Designing a minibinder against a TNase-like protein

The target is a TNase-like domain-containing protein from a viral metagenome.

Target sequence: MSAQVTTTNDELLNANSSVPFFNLKGHTCRAKVVHVYDGDTVHLVFEYLGHLFKWHARIAHVDTPELKTKNLEEKKLGYEVRDKLKELINEKIVDVVCLDFDKYGRVLTEITYNGTRVDKWLIDNGYAKLYEGKTKEKW

Starting binder sequence: SKSKLRDELRRAIVGIGFSLFAQLIQEFGGNPRLFRAIARALEAFQDFMDSLEDADDDDEDDDDD

Computed backbone of the complex, before any changes:
């Protein structure tokens, strides 16, 4: 018996309401870091659909101290972490795995620079805490 | 709660907005002038959505005691 041929119509018939809205999940690319806003938020330039775009990106799996906070200790630490991340990756070419967008339109990303996962680097140096989109831990 | 509903609405706006830009890029991205317009609009959309975090983090409420 012949093998089943999969078509676009077959894919639609099998689809259901759990199909997500548009996202970049699964997109992998090389990107340039063109701006470091804080310890977990950067701007990336990478190709999508044949074109280079600038993207607001968040480093997934971590939370870093906020720059805009009334907590002065958190604010001080936030600037220190931002500066360390700038030293590591600003203006560098990195490897990126894209995940979902967050609620502020940032691309959640797993960033690797020279074989080092940046989220792991942040955690290992005490610059970030593990975060998966639930309650943020205090600083 | 109202903050949970707000978050869900923002996620929906993000998804719809990027879906629109994906369609525009697919249909018109090969035209250099239209691509430039699409890219500027995409950047503006991202800047706007990002600015909502600043508004959420801003504690300049006048309704404190």
């Amino acid at each position: 018996m012949s093998a089943q041929v999969t078509t676009t119509n077959d894919e639609l018939l099998n689809a259901n309401s759990s199909v997500p809205f548009f996202n970049l999940k699964g997109h992998t690319c090389r990107a340039k870091v063109v701006h470091v806003y804080d310890g977990d938020t950067v701007h990336l330039v990478f190709e999508y659909l044949g074109h280079l775009f600038k993207w607001h990106a968040r480093i997934a799996h971590v939370d870093t101290p906020e720059l805009k906070t009334k907590n002065l200790e958190e604010k001080k630490l936030g600037y220190e972490v931002r500066d360390k991340l700038k030293e590591l990756i600003n203006e560098k070419i990195v490897d990126v795995v894209c995940l979902d967008f967050d609620k502020y339109g940032r691309v959640l990303t797993e960033i690797t620079y020279n074989g080092t996962r940046v989220d792991k680097w942040l955690i290992d140096n005490g610059y970030a805490k593990l975060y998966e989109g639930k309650t943020k831990e205090k600083w | 709660s109202k903050s949970k509903l707000r978050d869900e609405l923002r996620r929906a706006i993000v998804g719809i907005g990027f879906s629109l830009f994906a369609q525009l890029i697919q249909e018109f991205g090969g035209n250099p002038r239209l691509f430039r317009a699409i890219a500027r609009a995409l950047e503006a959309f991202q800047d706007f959505m990002d600015s909502l975090e600043d508004a959420d983090d801003d504690d300049e409420d006048d309704d404190d005691d």

All structures and binding effects described here are computed predictions, not laboratory measurements.

1. What do D7N and D47Y do to the starting binder, our first template? Its Asp7 forms a salt bridge with target Lys103, and its Asp47 hydrogen-bonds to target His56. Predicted binding is reduced. Asn7 trades the salt bridge for a hydrogen bond, while Tyr47 only rests against the histidine. Either lost polar interaction could be responsible.

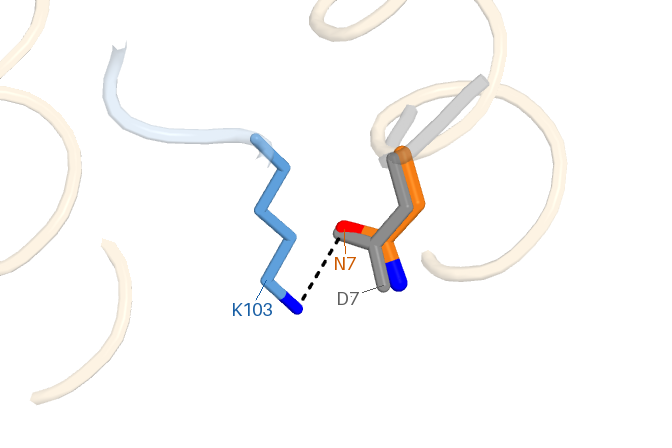
D7N beside target Lys103, with the old side chain gray, the new one orange and the target blue. Only one of the repeated predictions is pictured each time, with dashes for its possible hydrogen bonds; the discussion ignores those that don't recur across predictions.

2. Binder Arg10 lies against target Lys103, so what follows from reversing its charge with R10E? The design ranks lower. Glu10 forms a salt bridge with the lysine but no longer packs against it, suggesting that a larger side chain matters more here than an opposite charge.

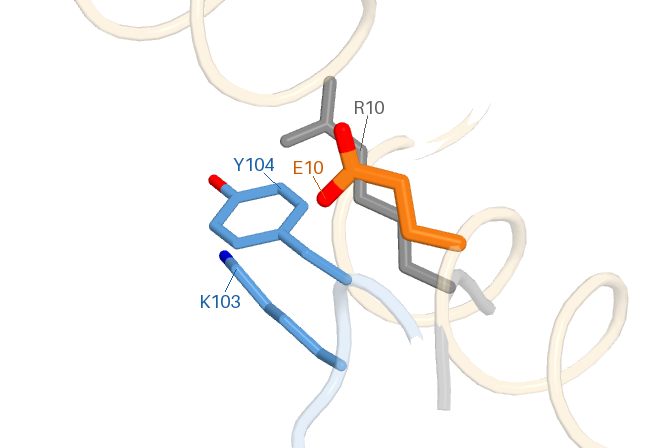
R10E with target Lys103 and Tyr104.

3. How do Q26I and L42V fare, when binder Gln26 grazes target Leu49 and binder Leu42 rests on target Phe53? Predicted binding is essentially unchanged, and the template stays. Ile26 remains peripheral, and the shorter Val42 loses steady contact, a loss this design apparently tolerates.

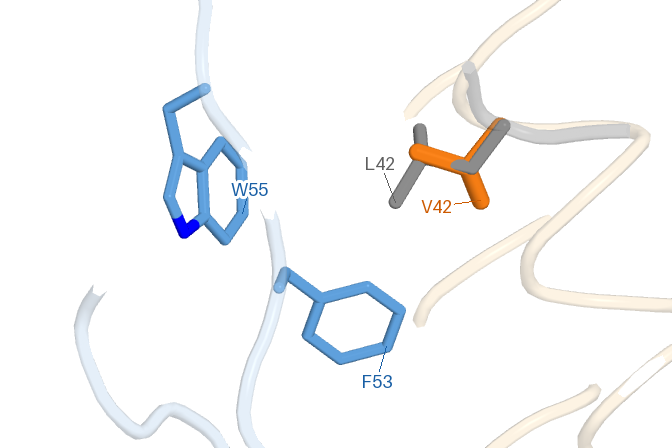
L42V with target Phe53 and Trp55.

4. Binder Val14 sits against target Phe101 and Gly105, and binder Asp56 hydrogen-bonds to target Tyr104. What happens with V14A and D56E? The design ranks far lower. No reliable bound arrangement emerges, so the new contacts are unknown. Alanine may underfill its site, or the longer glutamate may misplace a hydrogen bond.

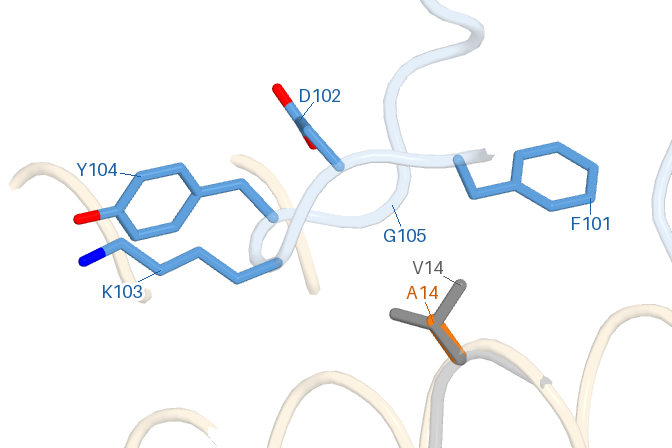
V14A with the target stretch from Phe101 to Gly105.

5. Does D50E matter, given that binder Asp50 touches target His56, bonds to the target Tyr104 backbone and pairs with target Arg106? The modelled interaction stays about as strong, and Asp50 is retained. Glu50 loses the salt bridge but packs against the arginine and hydrogen-bonds to the histidine, perhaps an even trade.

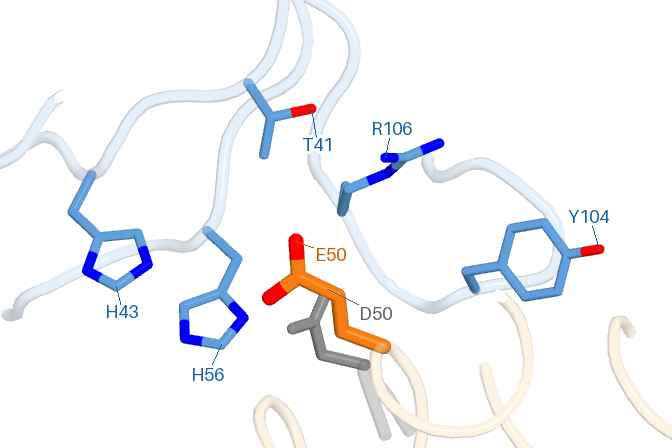
D50E among target residues including His56, Tyr104 and Arg106.

6. Binder Glu53 touches target Tyr104 and forms a salt bridge with target Arg106, but also lies near target Glu66. What does E53K do? Predicted binding is improved, and this becomes the template. Lys53 lies along the tyrosine and the like-charged arginine, while binder Arg10 and Val14 gain contact with that tyrosine. Relief of repulsion from the target glutamate may outweigh the lost salt bridge.

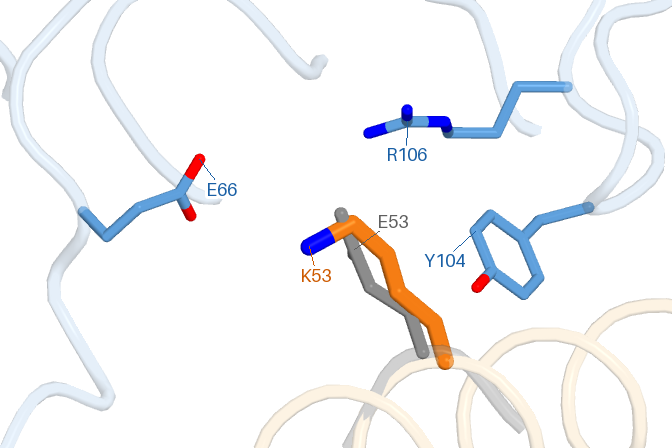
E53K with target Glu66, Tyr104 and Arg106.

7. What comes of G15R and A22H in the binder's first helix, where Gly15 brushes target Phe21 and Ala22 meets target Phe22? The pair outperforms the template in silico and is carried forward. His22 reaches target Leu49, whereas Arg15 has no consistent partner. The larger histidine may fill space at this hydrophobic patch, but neither mutation is tested alone.

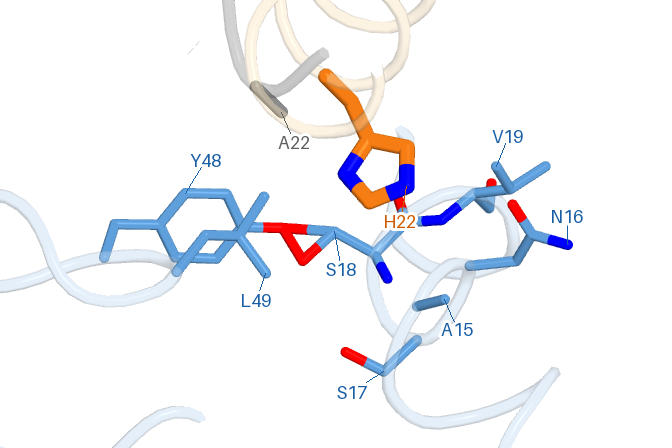
A22H with target Tyr48, Leu49 and Ala15 through Val19.

8. Binder Phe18 nestles against target Trp55, Phe101 and Gly105, while binder Asp62 pairs with target Lys70. How do F18L and D62Y fare? The modelled interaction gets weaker. Leu18 touches target Phe22 and Phe101 but misses the tryptophan and glycine, and Tyr62 hydrogen-bonds to target Lys103. Binder Glu60 takes over the lost salt bridge, so the missing aromatic ring at position 18 seems the likelier cause.

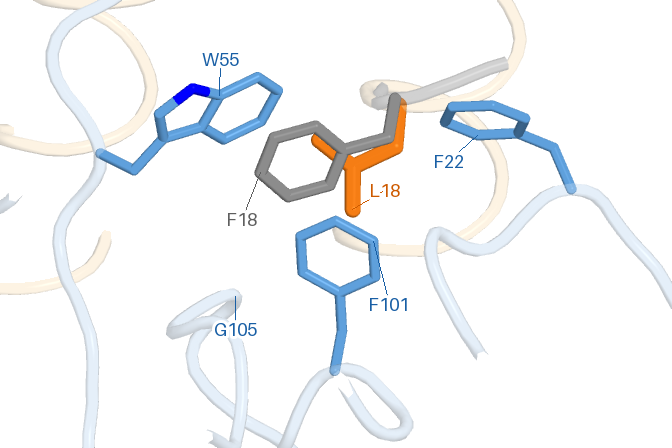
F18L with target Phe22, Trp55, Phe101 and Gly105.

9. What about V14L and S19L, where binder Val14 contacts target Phe101, Tyr104 and Gly105, and binder Ser19 skims target Phe22? The design is predicted to bind much more weakly. Leu14 keeps the glycine contact but leaves both rings for target Lys103, while Leu19 stays marginal. Binder Asp7, Arg11 and Phe18 also lose packing. Leucine may be too bulky at position 14, although the two effects cannot be separated.

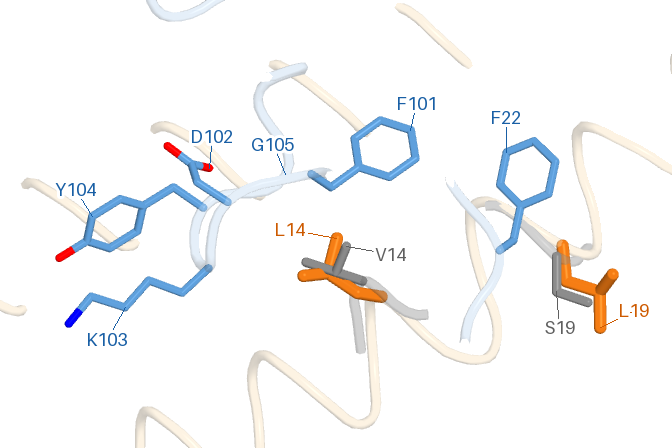
V14L and S19L with target Phe22 and Phe101 through Gly105.

10. How does R10E behave in the present template, where binder Arg10 touches both Lys103 and Tyr104 of the target? It again underperforms in silico. Glu10 packs and forms a salt bridge with the lysine but misses the tyrosine. As in step 2, charge pairing seems a poor substitute for arginine's reach.

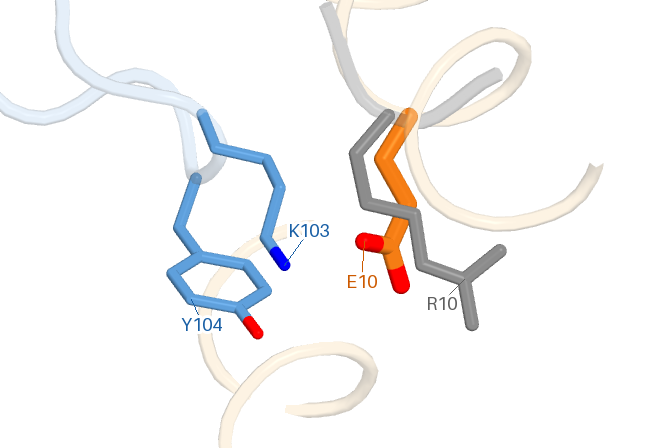
R10E beside target Lys103 and Tyr104.

11. Binder Phe18 contacts target Trp55, Phe101 and Gly105, and binder Phe35, in the second helix, contacts target His51 and Phe53. What is the effect of F18Y with F35I? The design is predicted to bind more tightly and becomes the template. Tyr18 exchanges the tryptophan contact for target Phe22 and hydrogen-bonds to the glycine's backbone, while Ile35 keeps its predecessor's partners. A ring that both packs and hydrogen-bonds is a plausible reason, though Ile35 may contribute.

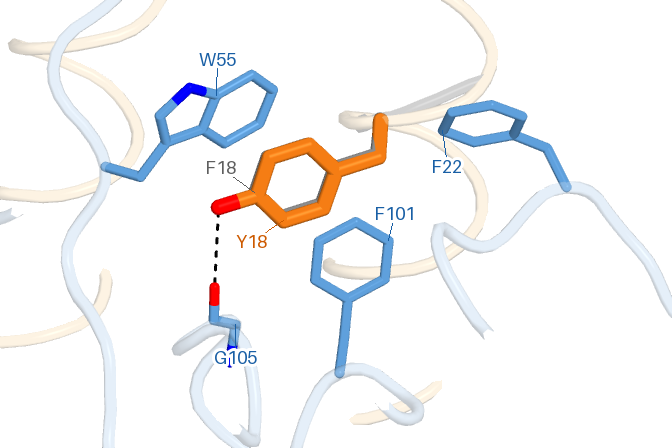
F18Y with target Phe22, Trp55, Phe101 and Gly105.

12. What do A39V and D50N change, when binder Ala39 rests on target Phe53 and binder Asp50 hydrogen-bonds to target His56? Predicted binding is sharply reduced. Val39 keeps the ring contact. Asn50 touches the histidine without that hydrogen bond and makes a backbone bond to target Tyr104. Since glutamate is tolerated in step 5, position 50 may need a negative charge, but crowding by valine is also possible.

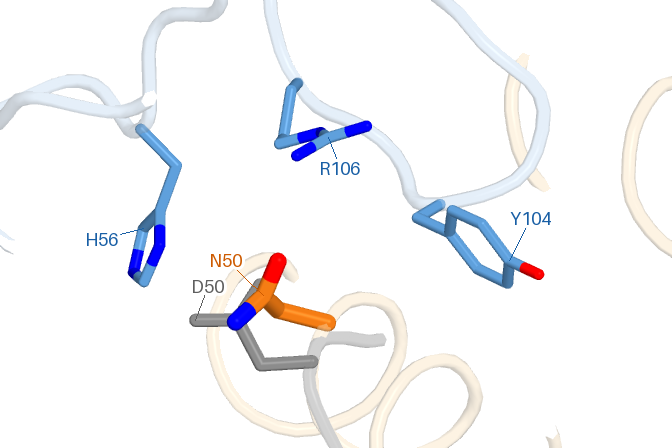
D50N with target His56, Tyr104 and Arg106.

13. Binder Arg10 lies against target Lys103 and Tyr104, while binder Asp61 has no regular partner. Where do R10Y and D61E leave the design? It ranks about level, so neither is kept. Tyr10 preserves both contacts, suggesting that a large neutral side chain can stand in for arginine. Glu61 hydrogen-bonds to target Thr69 but approaches the like charge of target Glu74.

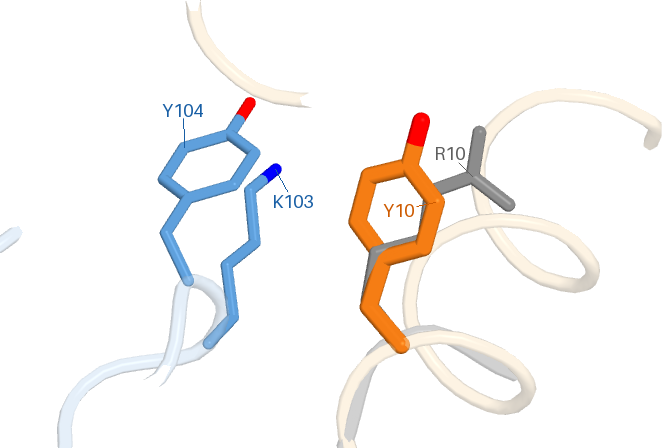
R10Y with target Lys103 and Tyr104.

14. How do R15W and D54Y fare, now that binder Arg15 rests on target Phe21 and binder Asp54 forms a salt bridge with target Lys68? The modelled interaction gets weaker. Trp15 keeps the ring contact, while Tyr54 leaves the lysine to pack and hydrogen-bond with target Tyr37. The lost salt bridge may be the cost, though the bulky tryptophan could share the blame.

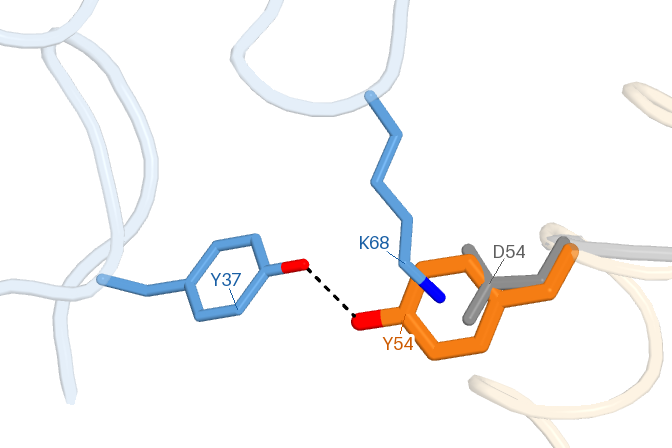
D54Y with target Tyr37 and Lys68.

15. Neither Leu34 nor Asp57 of the binder consistently touches the target, so what results from L34M and D57R? Predicted binding is effectively unchanged, and the template stands. Met34 stays out of contact. Arg57 packs against target Lys68 and hydrogen-bonds to its backbone, but their like charges may cancel the benefit.

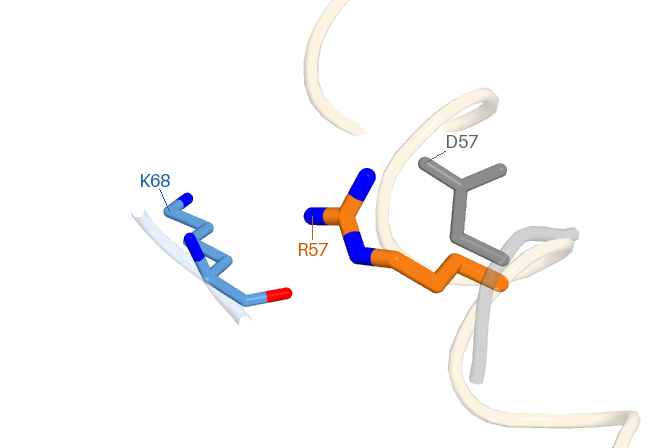
D57R with target Lys68.

16. What if R10Y is paired with L34M, replacing the binder arginine beside target Lys103 and Tyr104 and a leucine outside the interface? The ranking hardly moves, and neither is adopted. Tyr10 holds the same partners and Met34 finds none, supporting the idea that position 10 mainly supplies packing.

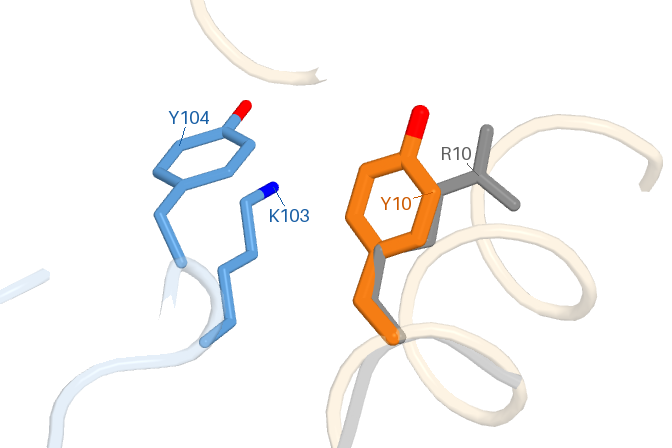
R10Y beside target Lys103 and Tyr104.

17. What does D61E do alone, at a binder aspartate with no lasting target contact? Predicted binding stays about the same, and the template is retained. Glu61 only brushes target Lys68, Thr69 and Lys70, probably too lightly to matter.

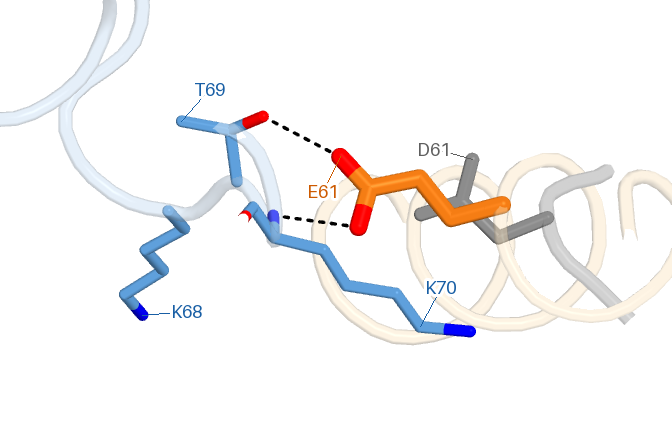
D61E with target Lys68, Thr69 and Lys70.

The best design is the template from step 11. It carries G15R, F18Y, A22H, F35I and E53K, and ranks far higher than the start, with a confidently predicted interface.

Final binder sequence: SKSKLRDELRRAIVRIGYSLFHQLIQEFGGNPRLIRAIARALEAFQDFMDSLKDADDDDEDDDDD

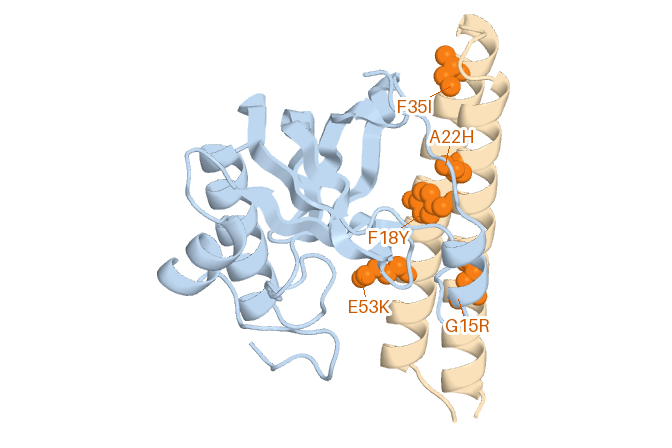
The final complex, with the target pale blue, the binder pale orange and side chains that differ from the start as orange spheres.

The predictions favor a binder that fits closely around the target stretch from Phe101 to Gly105. On the binder's first helix, that means aspartate at 7, a large side chain such as arginine or tyrosine at 10, compact valine at 14 and an aromatic ring at 18, where tyrosine adds a backbone hydrogen bond. In the final model, binder His22 touches target Phe22 and hydrogen-bonds to target Tyr48.

On the second helix, hydrophobic Ile35, Ala39 and Leu42 cover target Phe53. Binder Glu43 and Gln46, never varied, make polar contacts around target Lys54. The predictions also favor an acid at 50 facing target His56, lysine rather than glutamate at 53, and aspartate at 54 facing target Lys68.

They disfavor glutamate at binder position 10 and, less certainly because those mutations come in pairs, resizing Val14, removing the ring at 18, enlarging Ala39 or neutralizing the acids at 7, 47, 50 and 54. Changes at 34, 57 and 61 offer little predicted gain.